# Side-chain swaps in a nanobody against a plasmid stabilization protein

The target was a plasmid stabilization system protein from Pseudomonadota, possibly a single domain of it. The site was a largely helical surface on which glutamates flank a hydrophobic patch.

Target sequence: MGIVWTEEAIGDLEEILAYYYAEAGPATAQAVEERIVAEIMALTTFPERIRTSDRVPGARELVVRRLPYVVFVKGVPDGVVVLNVVHTARKFPE

Starting nanobody (VHH) sequence: QVQLQESGGGLVQPGGSLRLSCTASESGVRLLRAGWYRQISGKERELVARIRRFDGSTDYSDSVKGRFTITRDNTKNTVYLQMNSLKRGDTAVYYCNARIVSSGGLQNIWGQGTQVTVSS

A model of the two together, with the target as the first chain:
Amino acid sequence: MGIVWTEEAIGDLEEILAYYYAEAGPATAQAVEERIVAEIMALTTFPERIRTSDRVPGARELVVRRLPYVVFVKGVPDGVVVLNVVHTARKFPE
Amino acid sequence: QVQLQESGGGLVQPGGSLRLSCTASESGVRLLRAGWYRQISGKERELVARIRRFDGSTDYSDSVKGRFTITRDNTKNTVYLQMNSLKRGDTAVYYCNARIVSSGGLQNIWGQGTQVTVSS
């Protein structure tokens, strides 16, 4: 039922924000943050949007709509754990 | 460049309350994770309370749970620590710490510290 963020996932989102802050400004960075977070939070309602990951055994993936990011999650009895948020072009895990 | 401005410390009797605030000095930055550490005389800094921007999650040390509450106002780049039921053992210098983002990237910044003294 709940969503827990690992320190790695939080750091990933911080780096994404830093990128957009520098390249596109605060308003765009905020919009990107809000969409990624909203897509992750919607998993409590629409868990079918995640699928088994071929890249990370035991994990599942959520492709963030209209942004080039994939979220890796792990299911737990009471919800999901967000493992990482990575750019779709990035080799992961590296 | 970016500085954290702390306020709200002082002298209070046991059982009293204080509210600390910590504000980032520039309008072009955002607080990502922020909180307070304290240094009790003769000891190392220890976490008191921390709050994260993305999920609003909080961490508290066991010694303050139920007595202290951390909150944030993202529109003012400010975090607050409400300290209730203060004890003599809470006497310390309280330091704000924040991870911030700006056009210059990510930074971890400490405030200058504010003294909290609980004494009758």

Residues are numbered sequentially along each chain, not by an antibody scheme. All structures and binding effects are computed estimates, still to be confirmed by experiment.

## CDR contacts along the helical face

Round 1 paired G28I with L106N, and affinity was predicted to fall sharply. The binder's Gly28 in CDR1 had made a backbone hydrogen bond to target Tyr21, while its Leu106 in CDR3 had rested against target Glu14, Glu15 and Ala18. The variant could not be placed reliably, so the cost of added bulk could not be separated from that of added polarity.

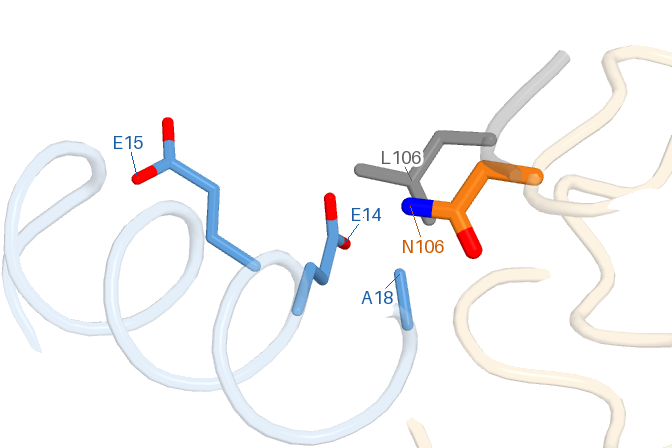
L106N beside target Glu14, Glu15 and Ala18, with the old side chain gray, the new one orange and target residues blue. In every panel, a dashed line is a polar contact in that particular model; the text goes by what most predictions agree on, which may be fewer bonds.

In round 2, F54D with R99F appeared to impair predicted binding severely. The binder's Phe54 in CDR2 had covered target Ile10, Leu13, Glu14, Leu17 and Glu33, and its Arg99 in CDR3 had formed a salt bridge with Glu14. No dependable binding mode emerged. Both swaps were plausibly costly, since one brought a carboxylate to a hydrophobic patch and the other removed a complementary charge.

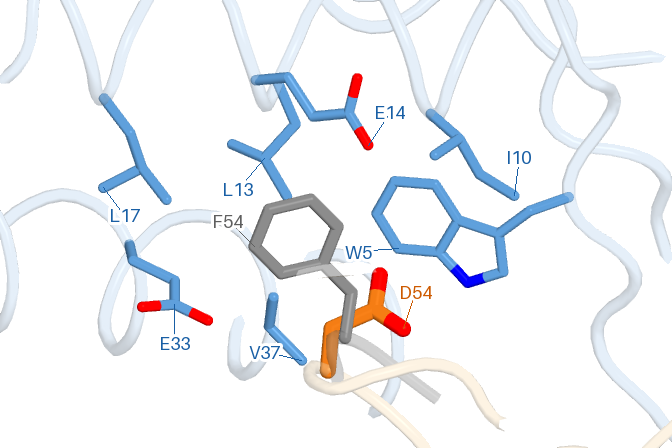
F54D laid onto the earlier design's pose, near target Ile10, Leu13 and Leu17.

When S103R was introduced in round 3, predicted binding improved, and the variant became the current lead. The binder's Ser103 in CDR3 had only grazed target Tyr21 and Ala22. The longer arginine also reached Gly25 and Pro26, but all these contacts were faint and did not clearly explain the gain.

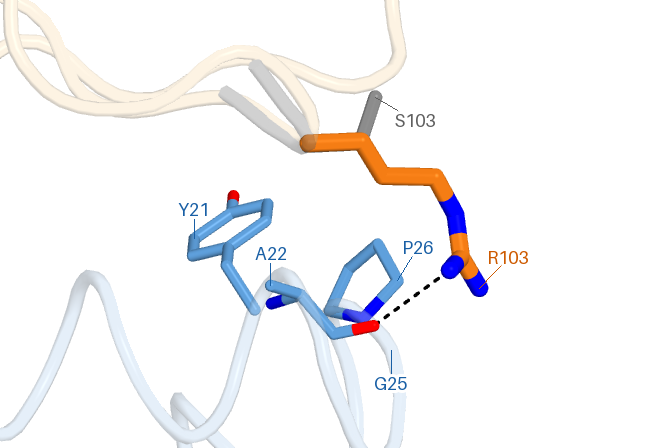
S103R with target Tyr21, Ala22, Gly25 and Pro26.

## The hydrophobic patch and Glu14

Under F54L and N108K in round 4, modelled binding was much worse. In the current lead, the binder's Phe54 spanned target Trp5, Ile10, Leu13, Glu14, Leu17, Glu33 and Val37, whereas leucine retained only Trp5 and Leu13. Some neighboring contacts were gained and others lost. Binder position 108 had no stable contact in either form, which pointed to the smaller side chain at 54 as the likelier cause.

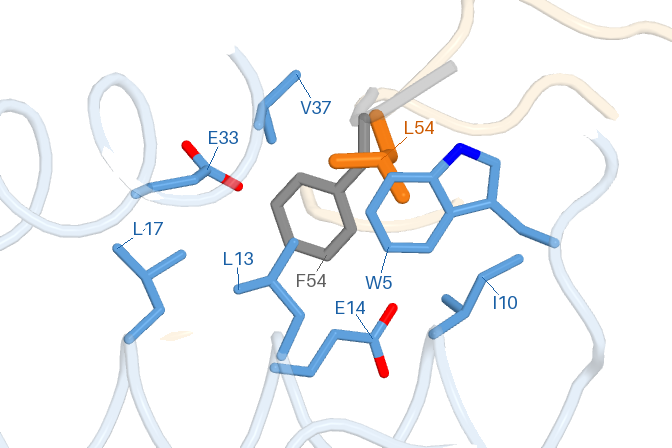
F54L among target Trp5, Ile10, Leu13, Leu17 and Val37.

With R99K put into the binder in round 5, computed affinity fell steeply. Lysine kept the salt bridge to target Glu14 and also lay against that residue, while the binder's Phe54 lost its packing on target Trp5. Positive charge alone was evidently insufficient. Arginine's longer reach and flat guanidinium group, which can donate several hydrogen bonds, may have held the interface in better register.

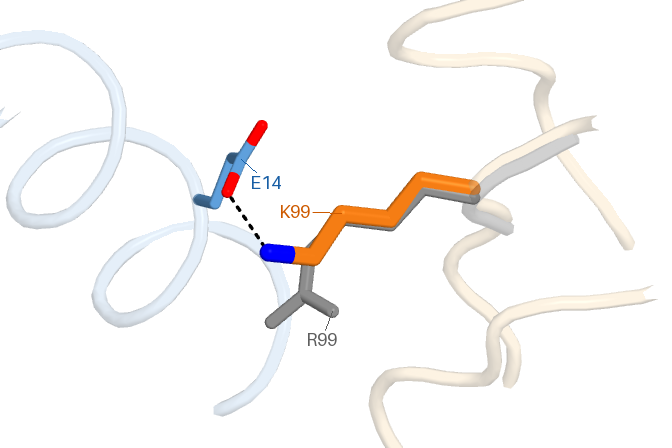
R99K beside target Glu14.

Predicted binding strength for the round 6 variant, G28S with S57N, was higher than for the current lead, which it replaced. The binder's Gly28, by then only brushing target Tyr21, became a serine that also brushed Pro26. Its CDR2 position 57 made no lasting contact before or after.

The clearer changes lay elsewhere. The binder's Arg33 regained a salt bridge with target Glu14, and its Arg52 gained packing on target Ile10 and a hydrogen bond to the Trp5 backbone. This suggested an indirect effect on how the loops sat.

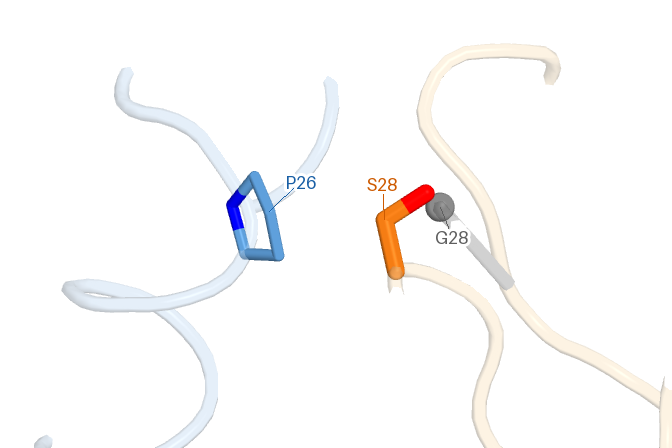
G28S near target Pro26.

In round 7, the binder carrying R99L and N108K was expected to lose much of its affinity. Leucine could not replace the salt bridge between binder Arg99 and target Glu14, and the complex had no well-defined arrangement. Binder Asn108 had made no steady contact, so the lost bridge was the more obvious suspect, though it was not isolated.

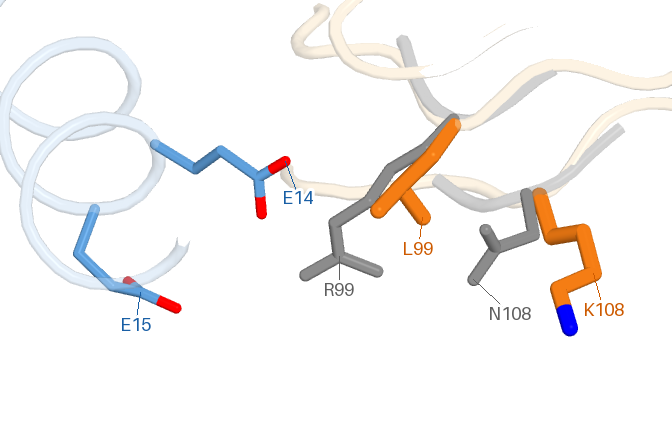
R99L and N108K laid onto the earlier design's pose, with target Glu14 and Glu15.

## The acidic stretch and the Tyr21 rim

In round 8, R33Y with R103M appeared to weaken predicted binding. The binder's Arg33 in CDR1 had bridged target Glu7 and Glu14, whereas tyrosine merely skimmed Glu14. Binder Arg52 also lost its bonds to target Glu7 and Trp5. At the rim, the binder's Met103 packed against target Tyr21 and its Ser28 gained a backbone hydrogen bond there, apparently too little to offset the lost charge pairs.

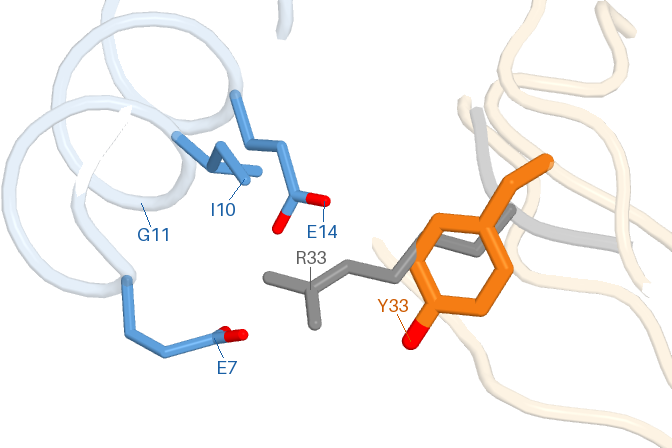
R33Y with target Glu7, Ile10, Gly11 and Glu14.

When R103D was introduced in round 9, modelled binding was essentially unchanged, and the swap was not kept. Aspartate still grazed target Tyr21 and Ala22 but no longer reached Gly25 or Pro26, while binder Ser28 gained a backbone hydrogen bond to Tyr21. Tolerance of this charge reversal implied that the round 3 gain had not required a positive charge or long reach.

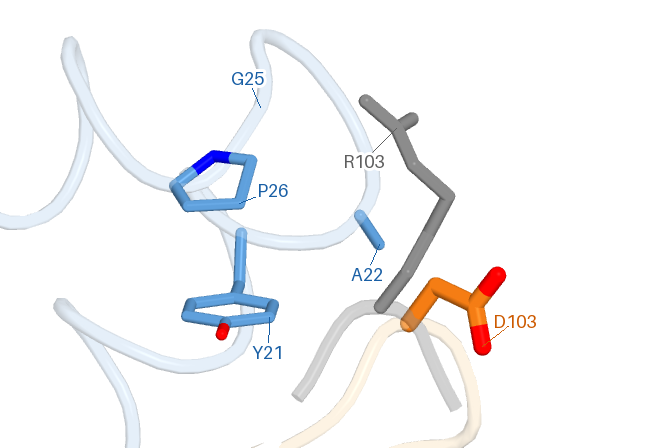
R103D with target Tyr21, Ala22, Gly25 and Pro26.

Under F54R and L106F in round 10, predicted binding was far worse, with no credible placement on the target. The binder's Phe54 had covered the hydrophobic patch, where an arginine would be costly to bury. Its Leu106 had fitted against target Glu14 and Ala18, where a ring might have been too bulky. Either swap could have been responsible.

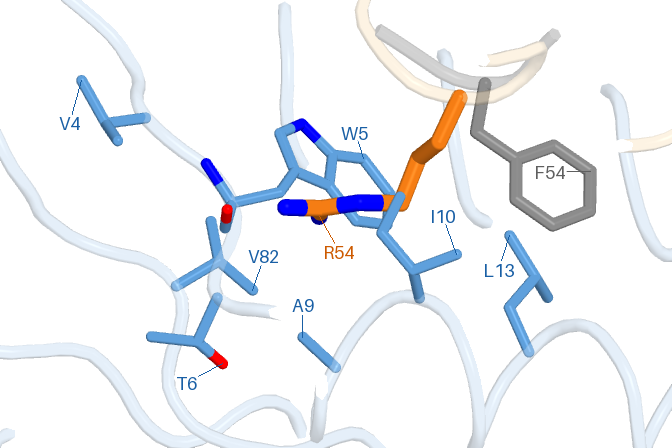
F54R laid onto the earlier design's pose, near target Trp5, Ala9, Ile10 and Leu13.

When S28G restored the binder's original glycine in round 11, computed affinity held, and the current lead kept its serine. Both residues touched target Tyr21 and Pro26 only lightly. The serine side chain thus seemed dispensable, which suggested that S57N had contributed more in round 6 despite making no steady contact.

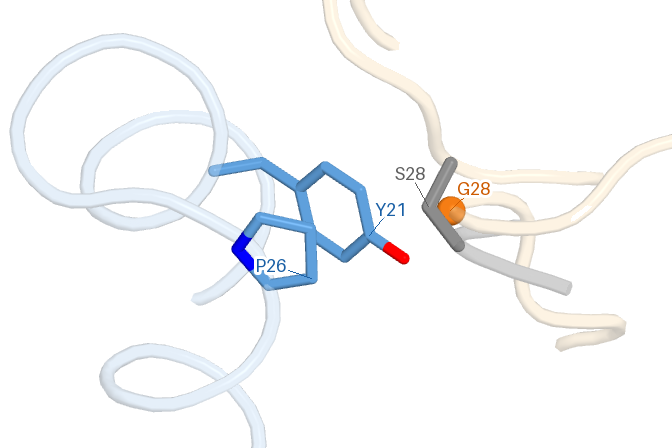
S28G with target Tyr21 and Pro26.

Predicted binding strength for the round 12 variant, R30H with R99Y, was far below that of the current lead. The binder's Arg30 in CDR1 had lain against target Tyr21 and hydrogen-bonded to target Gln30, and its Arg99 had paired with target Glu14. Both gave way to shorter, largely uncharged aromatic residues, and no trustworthy complex resulted. The loss was consistent with the other swaps at 99, leaving the effect of histidine unknown.

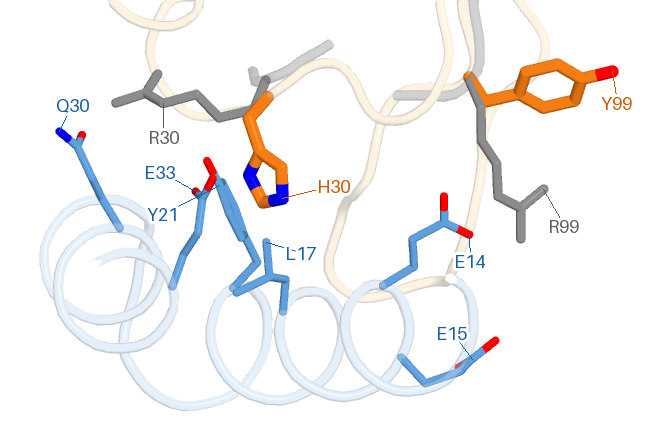
R30H and R99Y laid onto the earlier design's pose, with target Glu14, Leu17, Tyr21 and Gln30.

## The surface around Glu14 and Ala18

In round 13, the binder carrying R33N and L106I was expected to have lower affinity. Its Ile106 preserved leucine's packing against target Glu14 and Ala18, and its Arg99 added packing on Glu14. Its Asn33, however, lost the salt bridges to target Glu7 and Glu14 and scarcely reached the latter. As in round 8, a neutral residue at 33 was the probable cause.

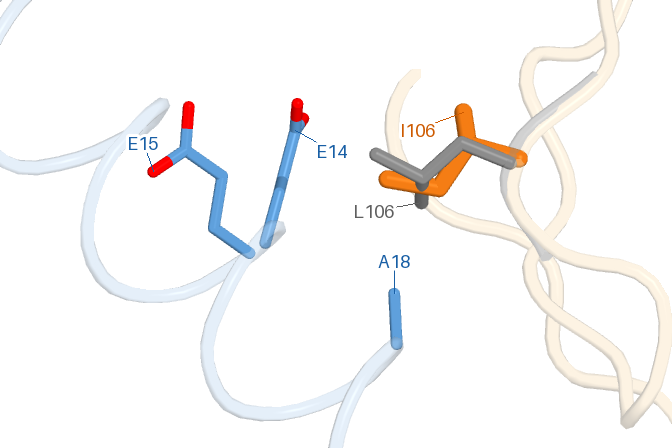
L106I with target Glu14, Glu15 and Ala18.

In round 14, R52N with L106H appeared to impair modelled binding greatly. The binder's Arg52 in CDR2 had combined a salt bridge to target Glu7, a hydrogen bond to the Trp5 backbone and packing on Ile10. The short, neutral asparagine kept only a faint contact with Ile10. Binder His106 likewise only brushed target Glu14 and Ala18, so both swaps probably contributed.

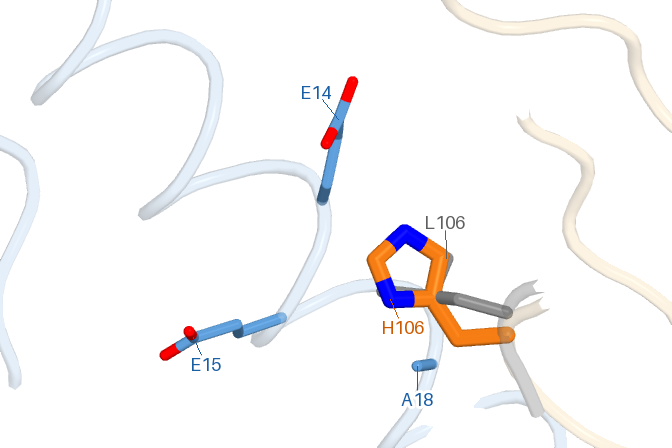
L106H with target Glu14, Glu15 and Ala18.

When R30Y and L106Y were introduced in round 15, predicted binding weakened. The binder's Tyr30 packed more widely than arginine had, against target Leu17, Tyr21, Pro26 and Gln30, and hydrogen-bonded to the Pro26 backbone instead of Gln30. Binder Ser28 also gained hydrogen bonds to Tyr21.

The binder's Tyr106, however, exchanged packing on target Glu14 and Ala18 for a hydrogen bond to Glu14, and its Arg52 and Phe54 both lost their hold on target Trp5. The gains at one end of the site may have come at the other end's expense.

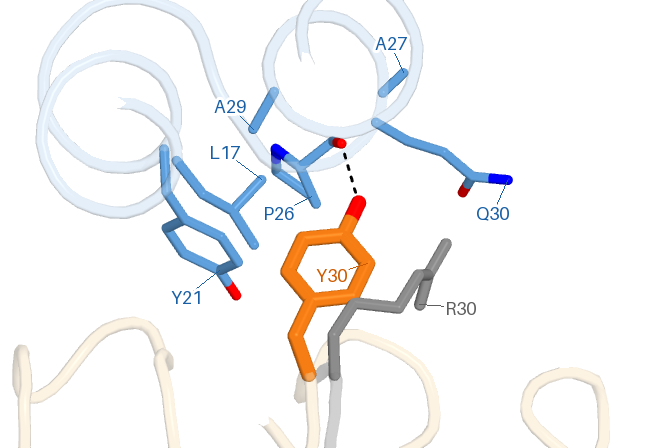
R30Y with target Leu17, Tyr21, Pro26 and Gln30.

Under R99N and R103S in round 16, computed binding was much worse. The binder's Asn99 lost the salt bridge to target Glu14 and found no stable partner. The nanobody adopted a different pose, in which its residue 103 left the Tyr21 rim and made a backbone hydrogen bond to target Glu7. Because earlier designs with Ser103 had used the original pose, the loss of Arg99 more likely drove the shift.

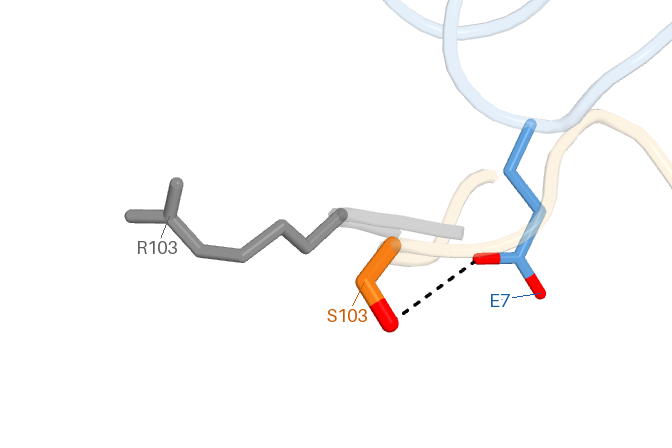
R103S near target Glu7, with the old binder laid onto the new pose.

With L32V put into the binder in round 17, predicted affinity held steady, and the swap was not carried forward. Valine packed against target Glu14 as leucine had, suggesting that a smaller aliphatic residue sufficed at this CDR1 position. New contacts from binder Ser28, Val101 and Leu106 to target Tyr21, Leu17 and Glu15, respectively, brought no net gain.

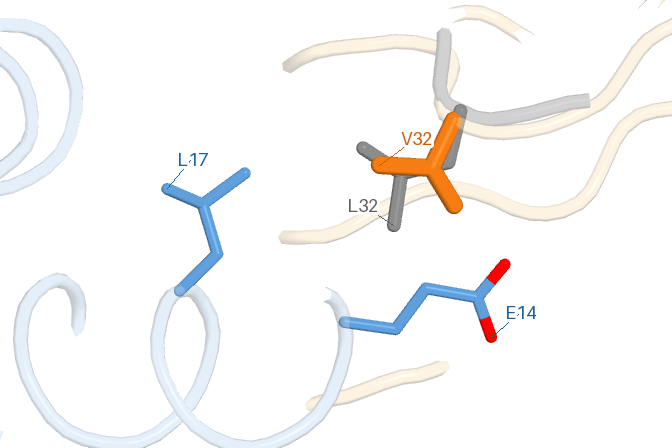
L32V with target Glu14 and Leu17.

## The resulting interface

The best design was the round 6 variant, carrying G28S, S57N and S103R. It was predicted to bind far better than the starting nanobody, although its modelled interface was only moderately certain.

Final nanobody sequence: QVQLQESGGGLVQPGGSLRLSCTASESSVRLLRAGWYRQISGKERELVARIRRFDGNTDYSDSVKGRFTITRDNTKNTVYLQMNSLKRGDTAVYYCNARIVSRGGLQNIWGQGTQVTVSS

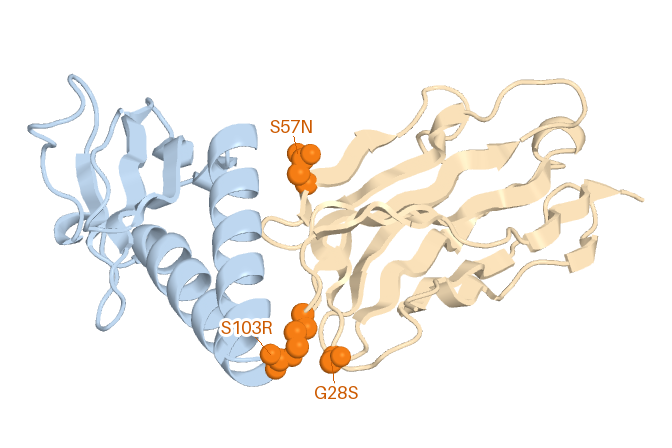
The whole final complex, with the target pale blue, the binder pale orange and side chains that differ from the start as orange spheres.

## What the target wants from a binder

The predictions favored arginines facing the target's glutamates: binder Arg99 on Glu14, Arg33 on Glu7 and Glu14, and Arg52 on Glu7. The evidence was most direct at 99, where even lysine carried a large penalty. They also favored a broad hydrophobic ring at binder position 54, over target Trp5, Ile10, Leu13 and Leu17, and an aliphatic side chain at 106, against Glu14 and Ala18. These preferences, like those at 33 and 52, were inferred from paired swaps.

Binder Arg30 against target Tyr21 and Gln30 was never changed alone. Binder Arg53, Asp55 and Val101, which met target Glu33, Trp5 and Ala18 with Tyr21, respectively, went untested. The binder's more permissive positions accepted glycine or serine at 28, leucine or valine at 32, and arginine or aspartate at 103, while asparagine at 57 seemed to help indirectly.

The predictions argued against replacing the arginines that face Glu7 and Glu14, shrinking or charging residue 54, and putting polar or aromatic groups at 106. Extra contacts around target Tyr21 did not make up for losses at the acidic stretch and the hydrophobic patch.